# Fitting a minibinder to the strands and loops of ApaG

How can a small helical protein hold on to a surface made of strands and loops? The site on our target, ApaG from *Piscirickettsia*, mixed greasy side chains with charges and backbone polar groups. Covering the greasy parts is generally favorable, but any polar group stripped of water along the way needs a new partner.

The target sequence was: MNYPEDLEHSIQIEVETHYNEELSIPEENYYIFSYTITIYNNSPVSTRLTHRYWTITDGNGKVETADGAGVVGTQPYIEAGSNYQYSSGAVLETPFGIMQGCYDMVTDQGYPFKAKIQPFTLLQSHLTLH

The 80-residue starting binder was: MNEVELVLIIFSEAPGARFENFEEFREFLKREVRRHLPPEEAEEMFEEIWDNIIESARERGVDISETPVDKKTILRYILA

Predicted complex (target, then binder):
């Protein structure tokens, strides 16, 4: 089966972020954020998320990467036309950061592709940046 | 509720928690997970959280027997 190059564009990714004021310690440059990601499989094929790759850039321009198998202990199977939602978090040294990356995906028939995650911001509540 | 969300709740409820070593942290985590979940779910959730922490530390090349065991350090393994 030939998969069109648009298979990766059939995966829609939505992100909501939250600053955790309770666990953050700004006076120690310790900022905790959570995020909830919803992955919509708008393609005609079911697929499994096998790996994640993150690039995290903080407000000082420091870049860190994180990668690993699956998400939060699982490699979710996302049926055609369905979605998967999970939450996780990040620790930053600044009240602002940017995350971006991709997921490795594998279709039912073993065809690998990547789903890109558009850059999104992590921002301390009530902080506005220009 | 997934494992990351539960860990954040547990630490929010125990802001002064300190651990002299990973064994004390393990016993604290096991106890707190049991307070939040039915027995069968608690055992499974605890083992998954613990395995992920250990694997995260190992992937980072960290010797868990030598690493400081405080809230900030533990959360960096779980989240980052």
């Amino acid at each position: 089966m030939n998969y069109p190059e648009d298979l990766e564009h059939s995966i829609q990714i939505e992100v909501e972020t939250h600053y955790n004021e309770e666990l953050s310690i700004p006076e120690e440059n310790y900022y905790i954020f959570s995020y909830t990601i919803t992955i919509y499989n708008n393609s005609p094929v079911s697929t499994r998320l096998t790996h994640r790759y993150w690039t995290i850039t903080d407000g000082n321009g420091k870049v860190e990467t994180a990668d690993g198998a699956g998400v939060v202990g699982t490699q979710p199977y996302i049926e055609a036309g369905s979605n998967y939602q999970y939450s996780s978090g990040a620790v930053l040294e600044t009240p602002f950061g940017i995350m971006q990356g991709c997921y490795d995906m594998v279709t039912d028939q073993g065809y690998p592709f990547k789903a890109k995650i558009q850059p999104f911001t992590l921002l301390q509540s009530h902080l506005t940046l220009h | 509720m997934n494992e990351v969300e539960l860990v954040l709740i547990i630490f929010s409820e125990a802001p002064g928690a300190r651990f002299e070593n990973f064994e004390e942290f393990r016993e604290f985590l096991k106890r707190e997970v049991r307070r939040h979940l039915p027995p069968e779910e608690a055992e499974e959730m605890f083992e998954e959280i613990w395995d992920n922490i250990i694997e995260s530390a190992r992937e980072r090349g960290v010797d868990i027997s030598e690493t400081p065991v405080d809230k900030k350090t533990i959360l960096r393994y779980i989240l980052a």

A script chose one substitution per round and applied it to the best design so far, the parent. Every structure and binding effect here, however believable, was computed rather than measured.

## The first helix and the C-terminal end

We began with Glu3Pro, in the binder's first helix, where the glutamate lay against target Val72. The variant ranked better and became the parent. Proline kept that contact, so the gain may have come from putting an uncharged, more hydrophobic side chain beside the valine.

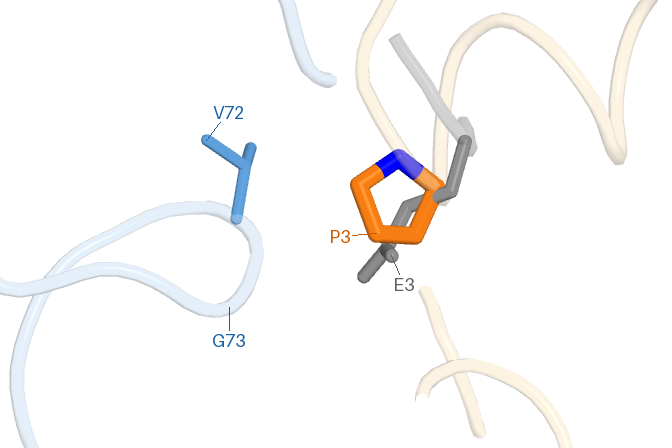
Glu3Pro near target Val72 and Gly73, with the old side chain gray, the new one orange and target residues blue. These views use one predicted model apiece and draw its polar contacts as dashes; some don't hold up in repeat predictions, and the text doesn't count them.

Next came Lys72Arg, in the fourth helix. The binder's lysine touched target Ile25 and Tyr30, formed a salt bridge with Glu28 and made a backbone hydrogen bond to Tyr30. Arginine came out behind in the prediction. It preserved everything except the Ile25 contact, which suggested that charge alone was not enough.

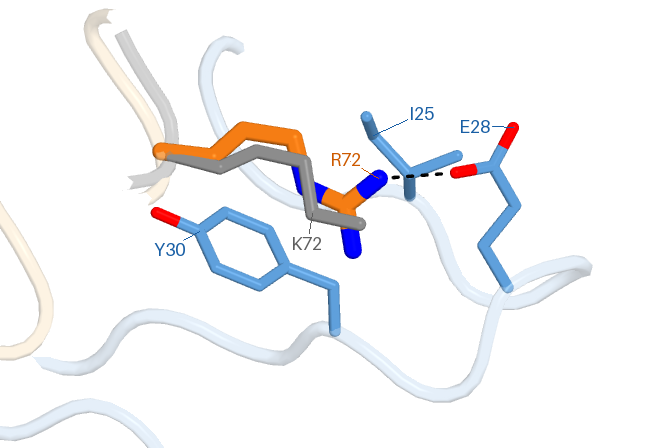
Lys72Arg with target Ile25, Glu28 and Tyr30.

Leu79Phe altered the binder's C-terminal loop, where leucine nestled among target Ile32, Gly89, Ala90 and Val91. It ranked far worse. The ring reached the same residues, but elsewhere binder Phe11 replaced Leu8 against target Leu23. The extra bulk probably shifted the binder.

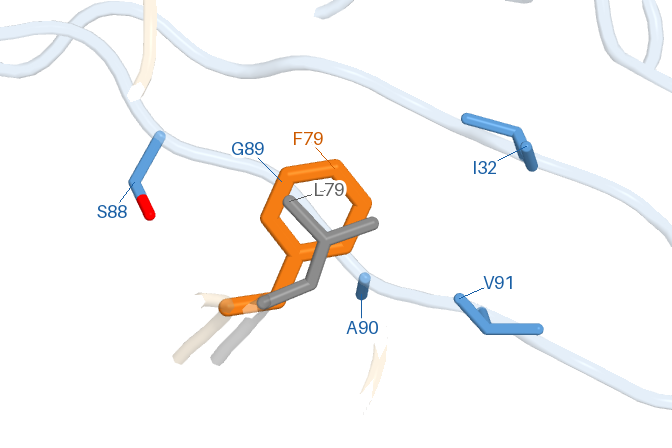
Leu79Phe among target Ile32, Gly89, Ala90 and Val91.

Back in the first helix, Glu5Leu replaced a glutamate that rested on target Ser87 and hydrogen-bonded to it. This was predicted to impair binding severely. Leucine only grazed the serine, and other contacts rearranged, with binder Glu59 gaining a salt bridge to target Arg52. That apparently could not repay the loss at Ser87.

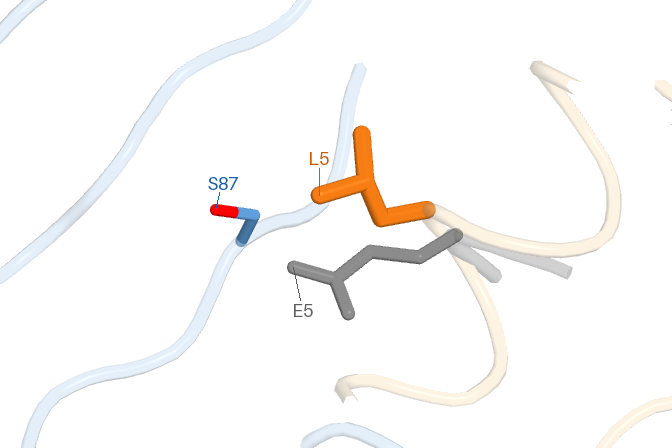
Glu5Leu beside target Ser87.

## Around the target's Leu23 loop

Farther along that helix, Ser12Tyr enlarged a residue that just brushed target Glu22 and Leu23. The design fell far behind in the prediction. Tyrosine settled against Glu22, seemingly at the expense of the wider fit: the binder lost Glu5's hydrogen bond and contacts with target Ile25 and Val91.

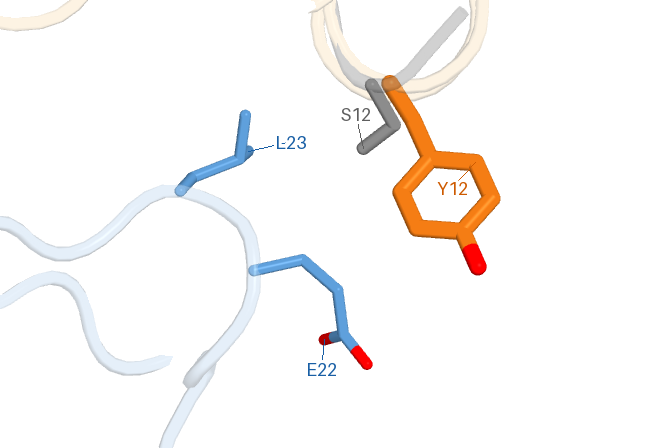
Ser12Tyr with target Glu22 and Leu23.

One helical turn back, Leu8Phe changed a side chain that leaned on target Leu23. It ranked worse. Phenylalanine kept Leu23 and added target Ile32, so the contacts did not explain the result.

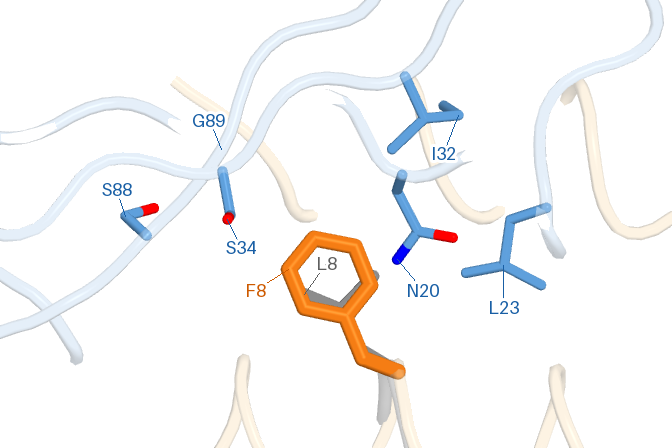
Leu8Phe near target Asn20, Leu23 and Ile32.

## Along the target strand from Ser87 to Val91

Asn2His took us to the binder's N-terminal loop, where asparagine touched target Val72 and hydrogen-bonded to the backbone of Ser87. The prediction put histidine far behind. It hydrogen-bonded to target Gln85 and lay along Gln85, Tyr86 and Ser87, while binder Lys72 lost its Ile25 contact and its bond to Tyr30. The asparagine may have helped set the binder's position.

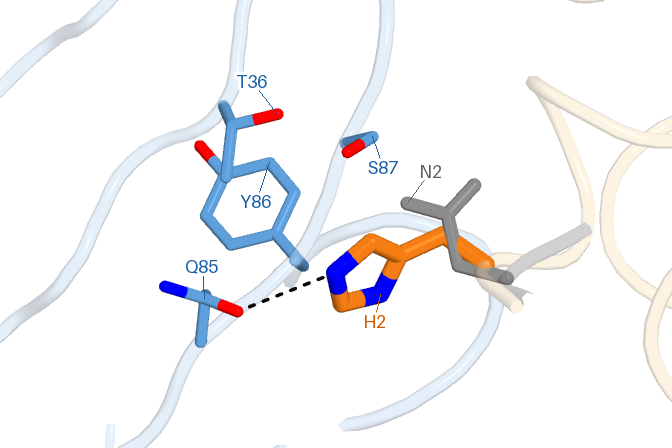
Asn2His with target Gln85, Tyr86 and Ser87, the old binder laid onto the new pose.

In the fourth helix, Arg76Tyr replaced an arginine lying against target Val91. This variant ranked far worse. Tyrosine scarcely reached target Val91 or Glu64, and binder Lys72 slipped off Ile25. Perhaps the rigid ring could not follow arginine's long reach.

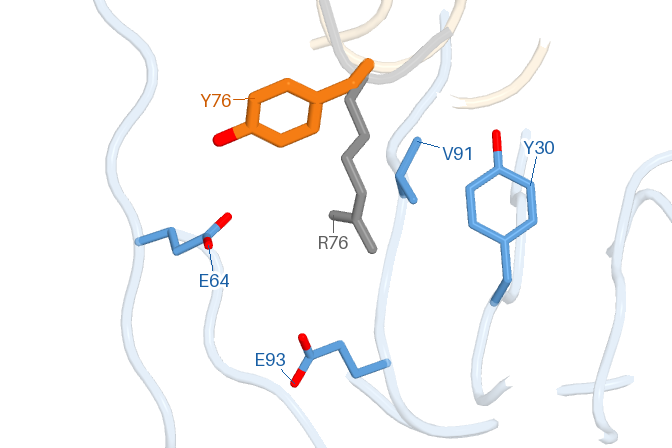
Arg76Tyr with target Tyr30, Glu64, Val91 and Glu93.

Arg76Lys exchanged the same arginine, over target Val91, for another positive residue. It was predicted to impair binding. Lysine made only glancing contact with Val91, and binder Leu8 left target Leu23. Charge or flexibility may have softened the penalty relative to tyrosine, but neither replacement matched arginine's packing.

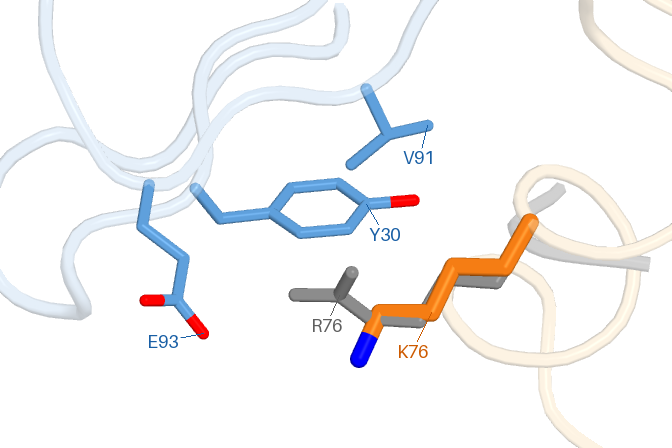
Arg76Lys with target Tyr30, Val91 and Glu93.

Then came Asn2Leu, at the binder residue that spanned target Val72 and the Ser87 backbone. It ranked far worse, and the binder could not be placed reliably. With no contacts to read, we could only infer that leucine, like histidine, failed to stand in for the asparagine's backbone bond.

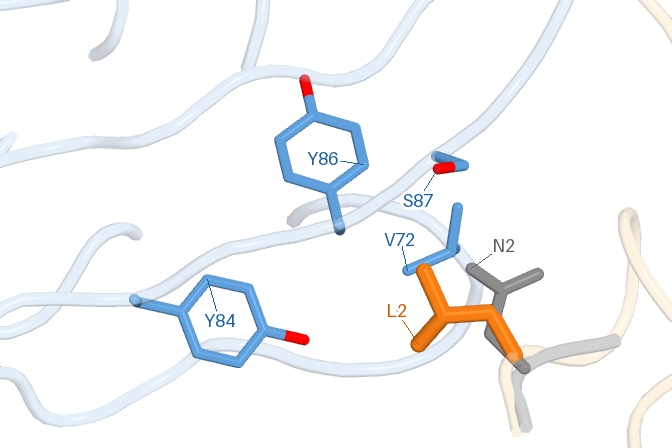
Asn2Leu laid onto the earlier design's pose, near target Val72, Tyr86 and Ser87.

Val4Gly removed a first-helix side chain that sat against target Val72 and Ser88. Predicted binding was greatly impaired. Glycine hardly met Val72 or Ser87, and binder Leu8 and Leu79 lost target Leu23 and Ala90, respectively. Lost packing and a floppier helix could both have contributed.

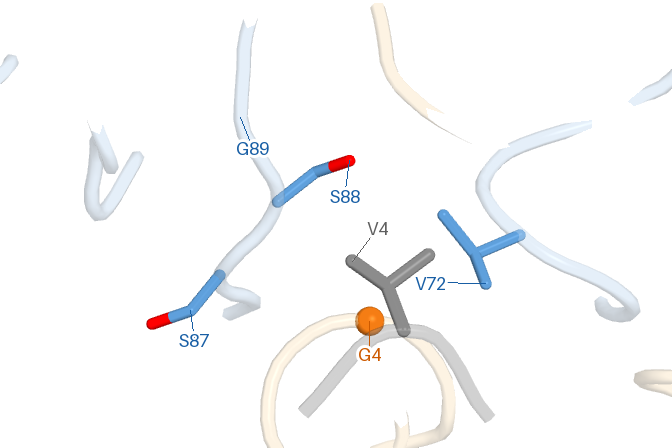
Val4Gly with target Val72, Ser87, Ser88 and Gly89.

Leu79Val shortened the binder residue covering target Ile32, Gly89, Ala90 and Val91. It came out far behind in the prediction. Valine retained only Gly89 and Ala90. Taken with phenylalanine, this suggested a patch closely matched to leucine's size and shape.

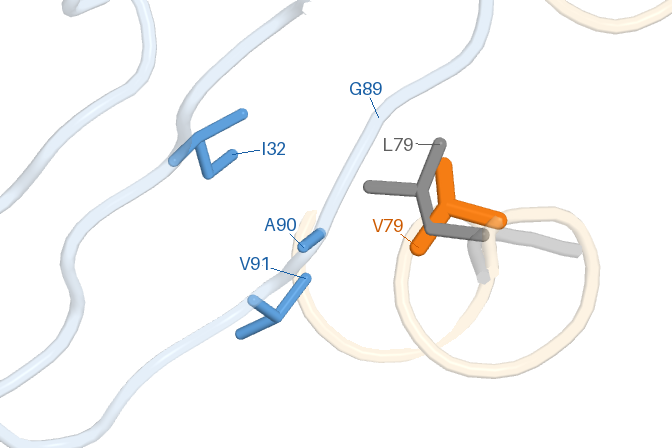
Leu79Val among target Ile32, Gly89, Ala90 and Val91.

With Glu5Ala, the binder's glutamate on target Ser87 was trimmed to a methyl group. The result ranked far worse. Alanine made little contact, and binder Leu8 lost target Leu23. Since alanine and leucine both suit helices, the missing hydrogen bond was the likelier common cause.

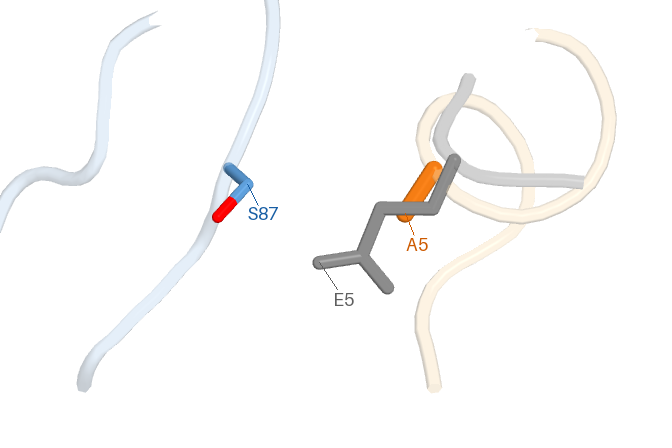
Glu5Ala beside target Ser87.

## The binder's tail and fourth helix

Ala80Glu changed the binder's terminal residue, whose backbone hydrogen-bonded to target Arg52 and to the backbone of Gly89. The substitution was predicted to impair binding sharply. Both bonds survived, and glutamate reached target Ile56 and Ala90, but it also approached target Glu64, where like charges probably repelled.

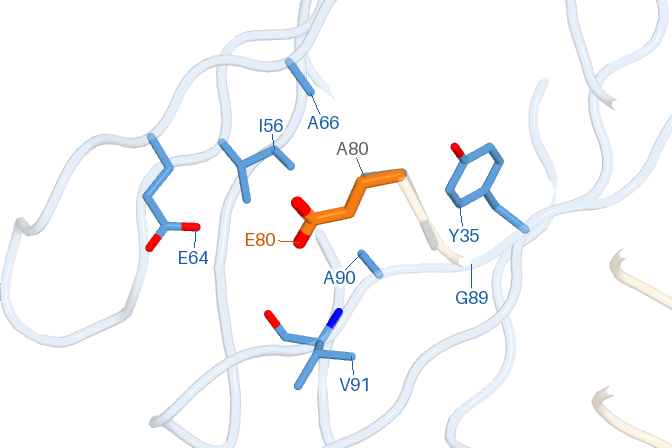
Ala80Glu near target Ile56, Glu64, Gly89 and Ala90.

Lys72Tyr revisited the binder lysine that engaged target Ile25, Glu28 and Tyr30. It ranked worse. Tyrosine covered Ile25, Tyr30 and Ile32 and hydrogen-bonded to the target's Leu23 backbone, while binder Arg76 paired with target Glu64. Yet the Glu28 salt bridge and the backbone bond to Tyr30 disappeared. Lysine's particular blend of charge and packing seemed to count for more.

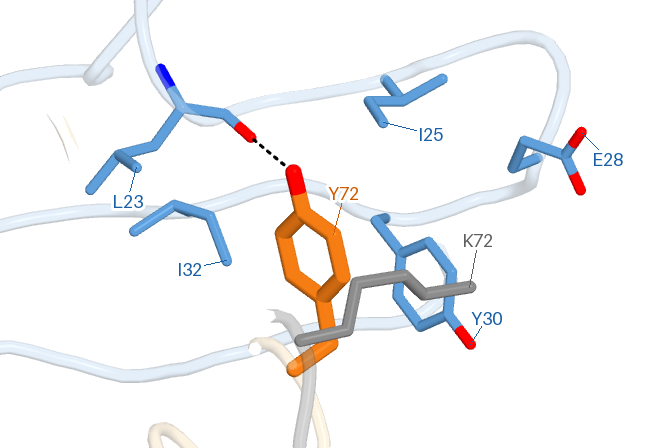
Lys72Tyr with target Leu23, Ile25, Glu28, Tyr30 and Ile32.

Ala80Leu put a larger, neutral side chain on the residue bonded to target Arg52 and Gly89. It came out behind in the prediction, despite keeping those bonds and adding target Ile56, Ala90 and Met99. The contacts gave no clear cause. Possibly bulk was unwelcome here, with glutamate's charge an additional burden.

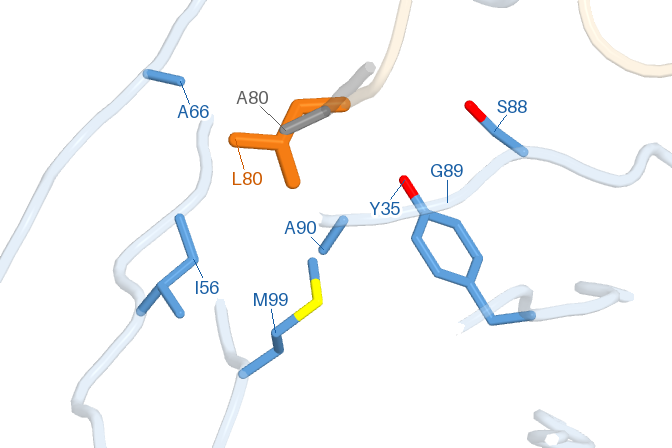
Ala80Leu near target Ile56, Gly89, Ala90 and Met99.

## The target's Val72 loop and nearby strand

Pro3Trp replaced the proline carried since the first round, which still rested on target Val72. This design ranked far better and became the parent. Tryptophan lay against Val72 and hydrogen-bonded to its backbone, although binder Val4 lost target Ser88. An indole offers both a broad hydrophobic face and a hydrogen-bond donor, which likely suited this loop.

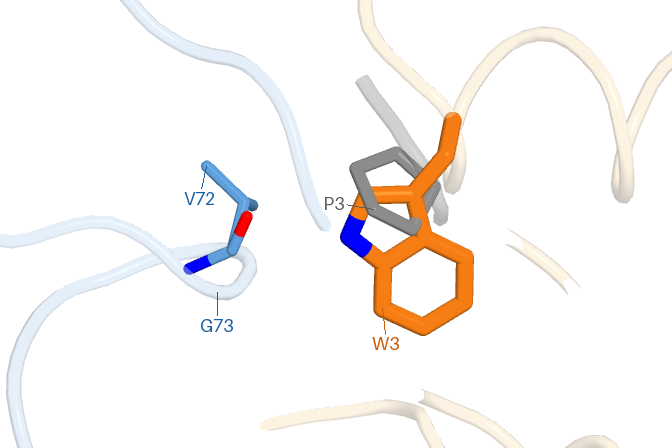
Pro3Trp with target Val72 and Gly73.

Leu79Phe was then tried on the new parent, whose leucine still covered target Ile32, Gly89, Ala90 and Val91. It fell far behind in the prediction. The ring held only Gly89 and Ala90, and binder Lys72 lost Ile25 and its bond to Tyr30. Once more, bulk appeared to displace the binder.

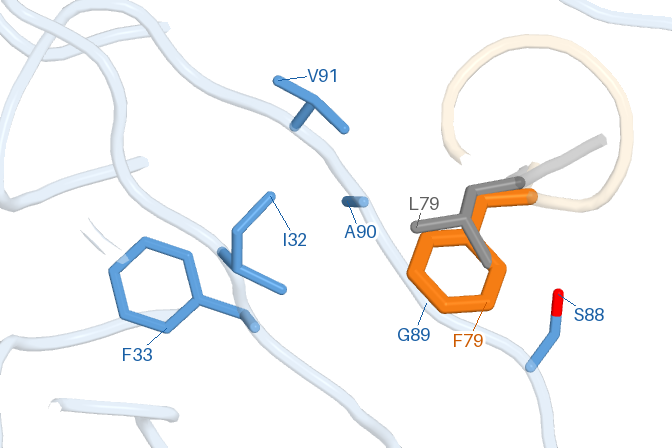
Leu79Phe near target Ile32, Phe33, Gly89, Ala90 and Val91.

Asn52Ile altered the binder's third helix, where asparagine skimmed target Gly73. It ranked far worse. Isoleucine found no consistent partner, and binder Val4 regained target Ser88. Those small changes left the large drop unexplained.

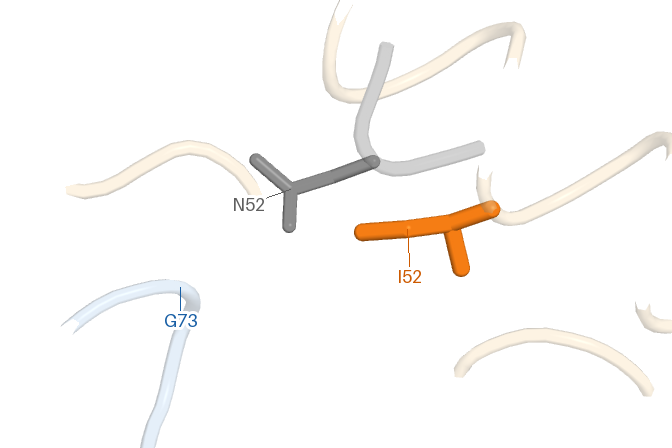
Asn52Ile with target Gly73.

## The interface as a whole

The best design was the Pro3Trp variant, which differed from the start only by Glu3Trp. It ranked far better than the starting binder, and its interface was confidently predicted.

Its sequence was: MNWVELVLIIFSEAPGARFENFEEFREFLKREVRRHLPPEEAEEMFEEIWDNIIESARERGVDISETPVDKKTILRYILA

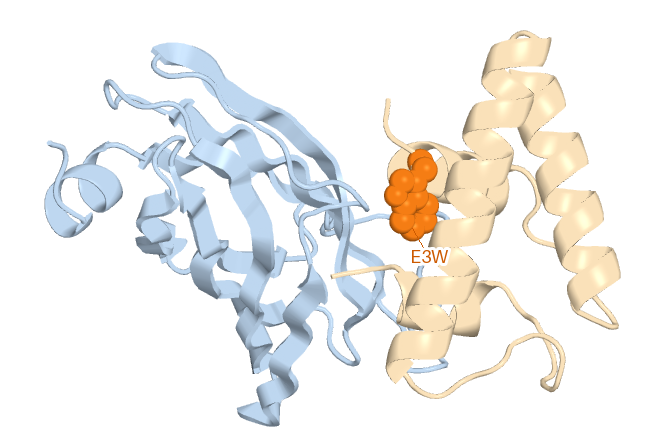
The final complex, with the target pale blue, the binder pale orange and the Glu3Trp side chain as orange spheres.

So what did this target want? At the binder's N-terminal end, the predictions favored tryptophan at position 3, meeting both the side chain and backbone of target Val72. They also favored hydrogen-bonding side chains, Asn2 and Glu5, beside target Ser87, although Glu5 showed only packing in the best design. The binder's aliphatic Val4 and Leu8 covered target Val72 and Leu23.

At the other end, the predictions favored binder Lys72 for combining packing with a salt bridge, Arg76 for reaching target Val91, Leu79 for fitting the hydrophobic patch, and a small Ala80 bonding through its backbone. They argued against resizing Leu79, stripping the side chain from Val4, enlarging positions 8, 12 or 80, making positions 2, 5 or 52 nonpolar, and bringing negative charge near target Glu64. Added contact was often a poor trade when it disturbed interactions already in place.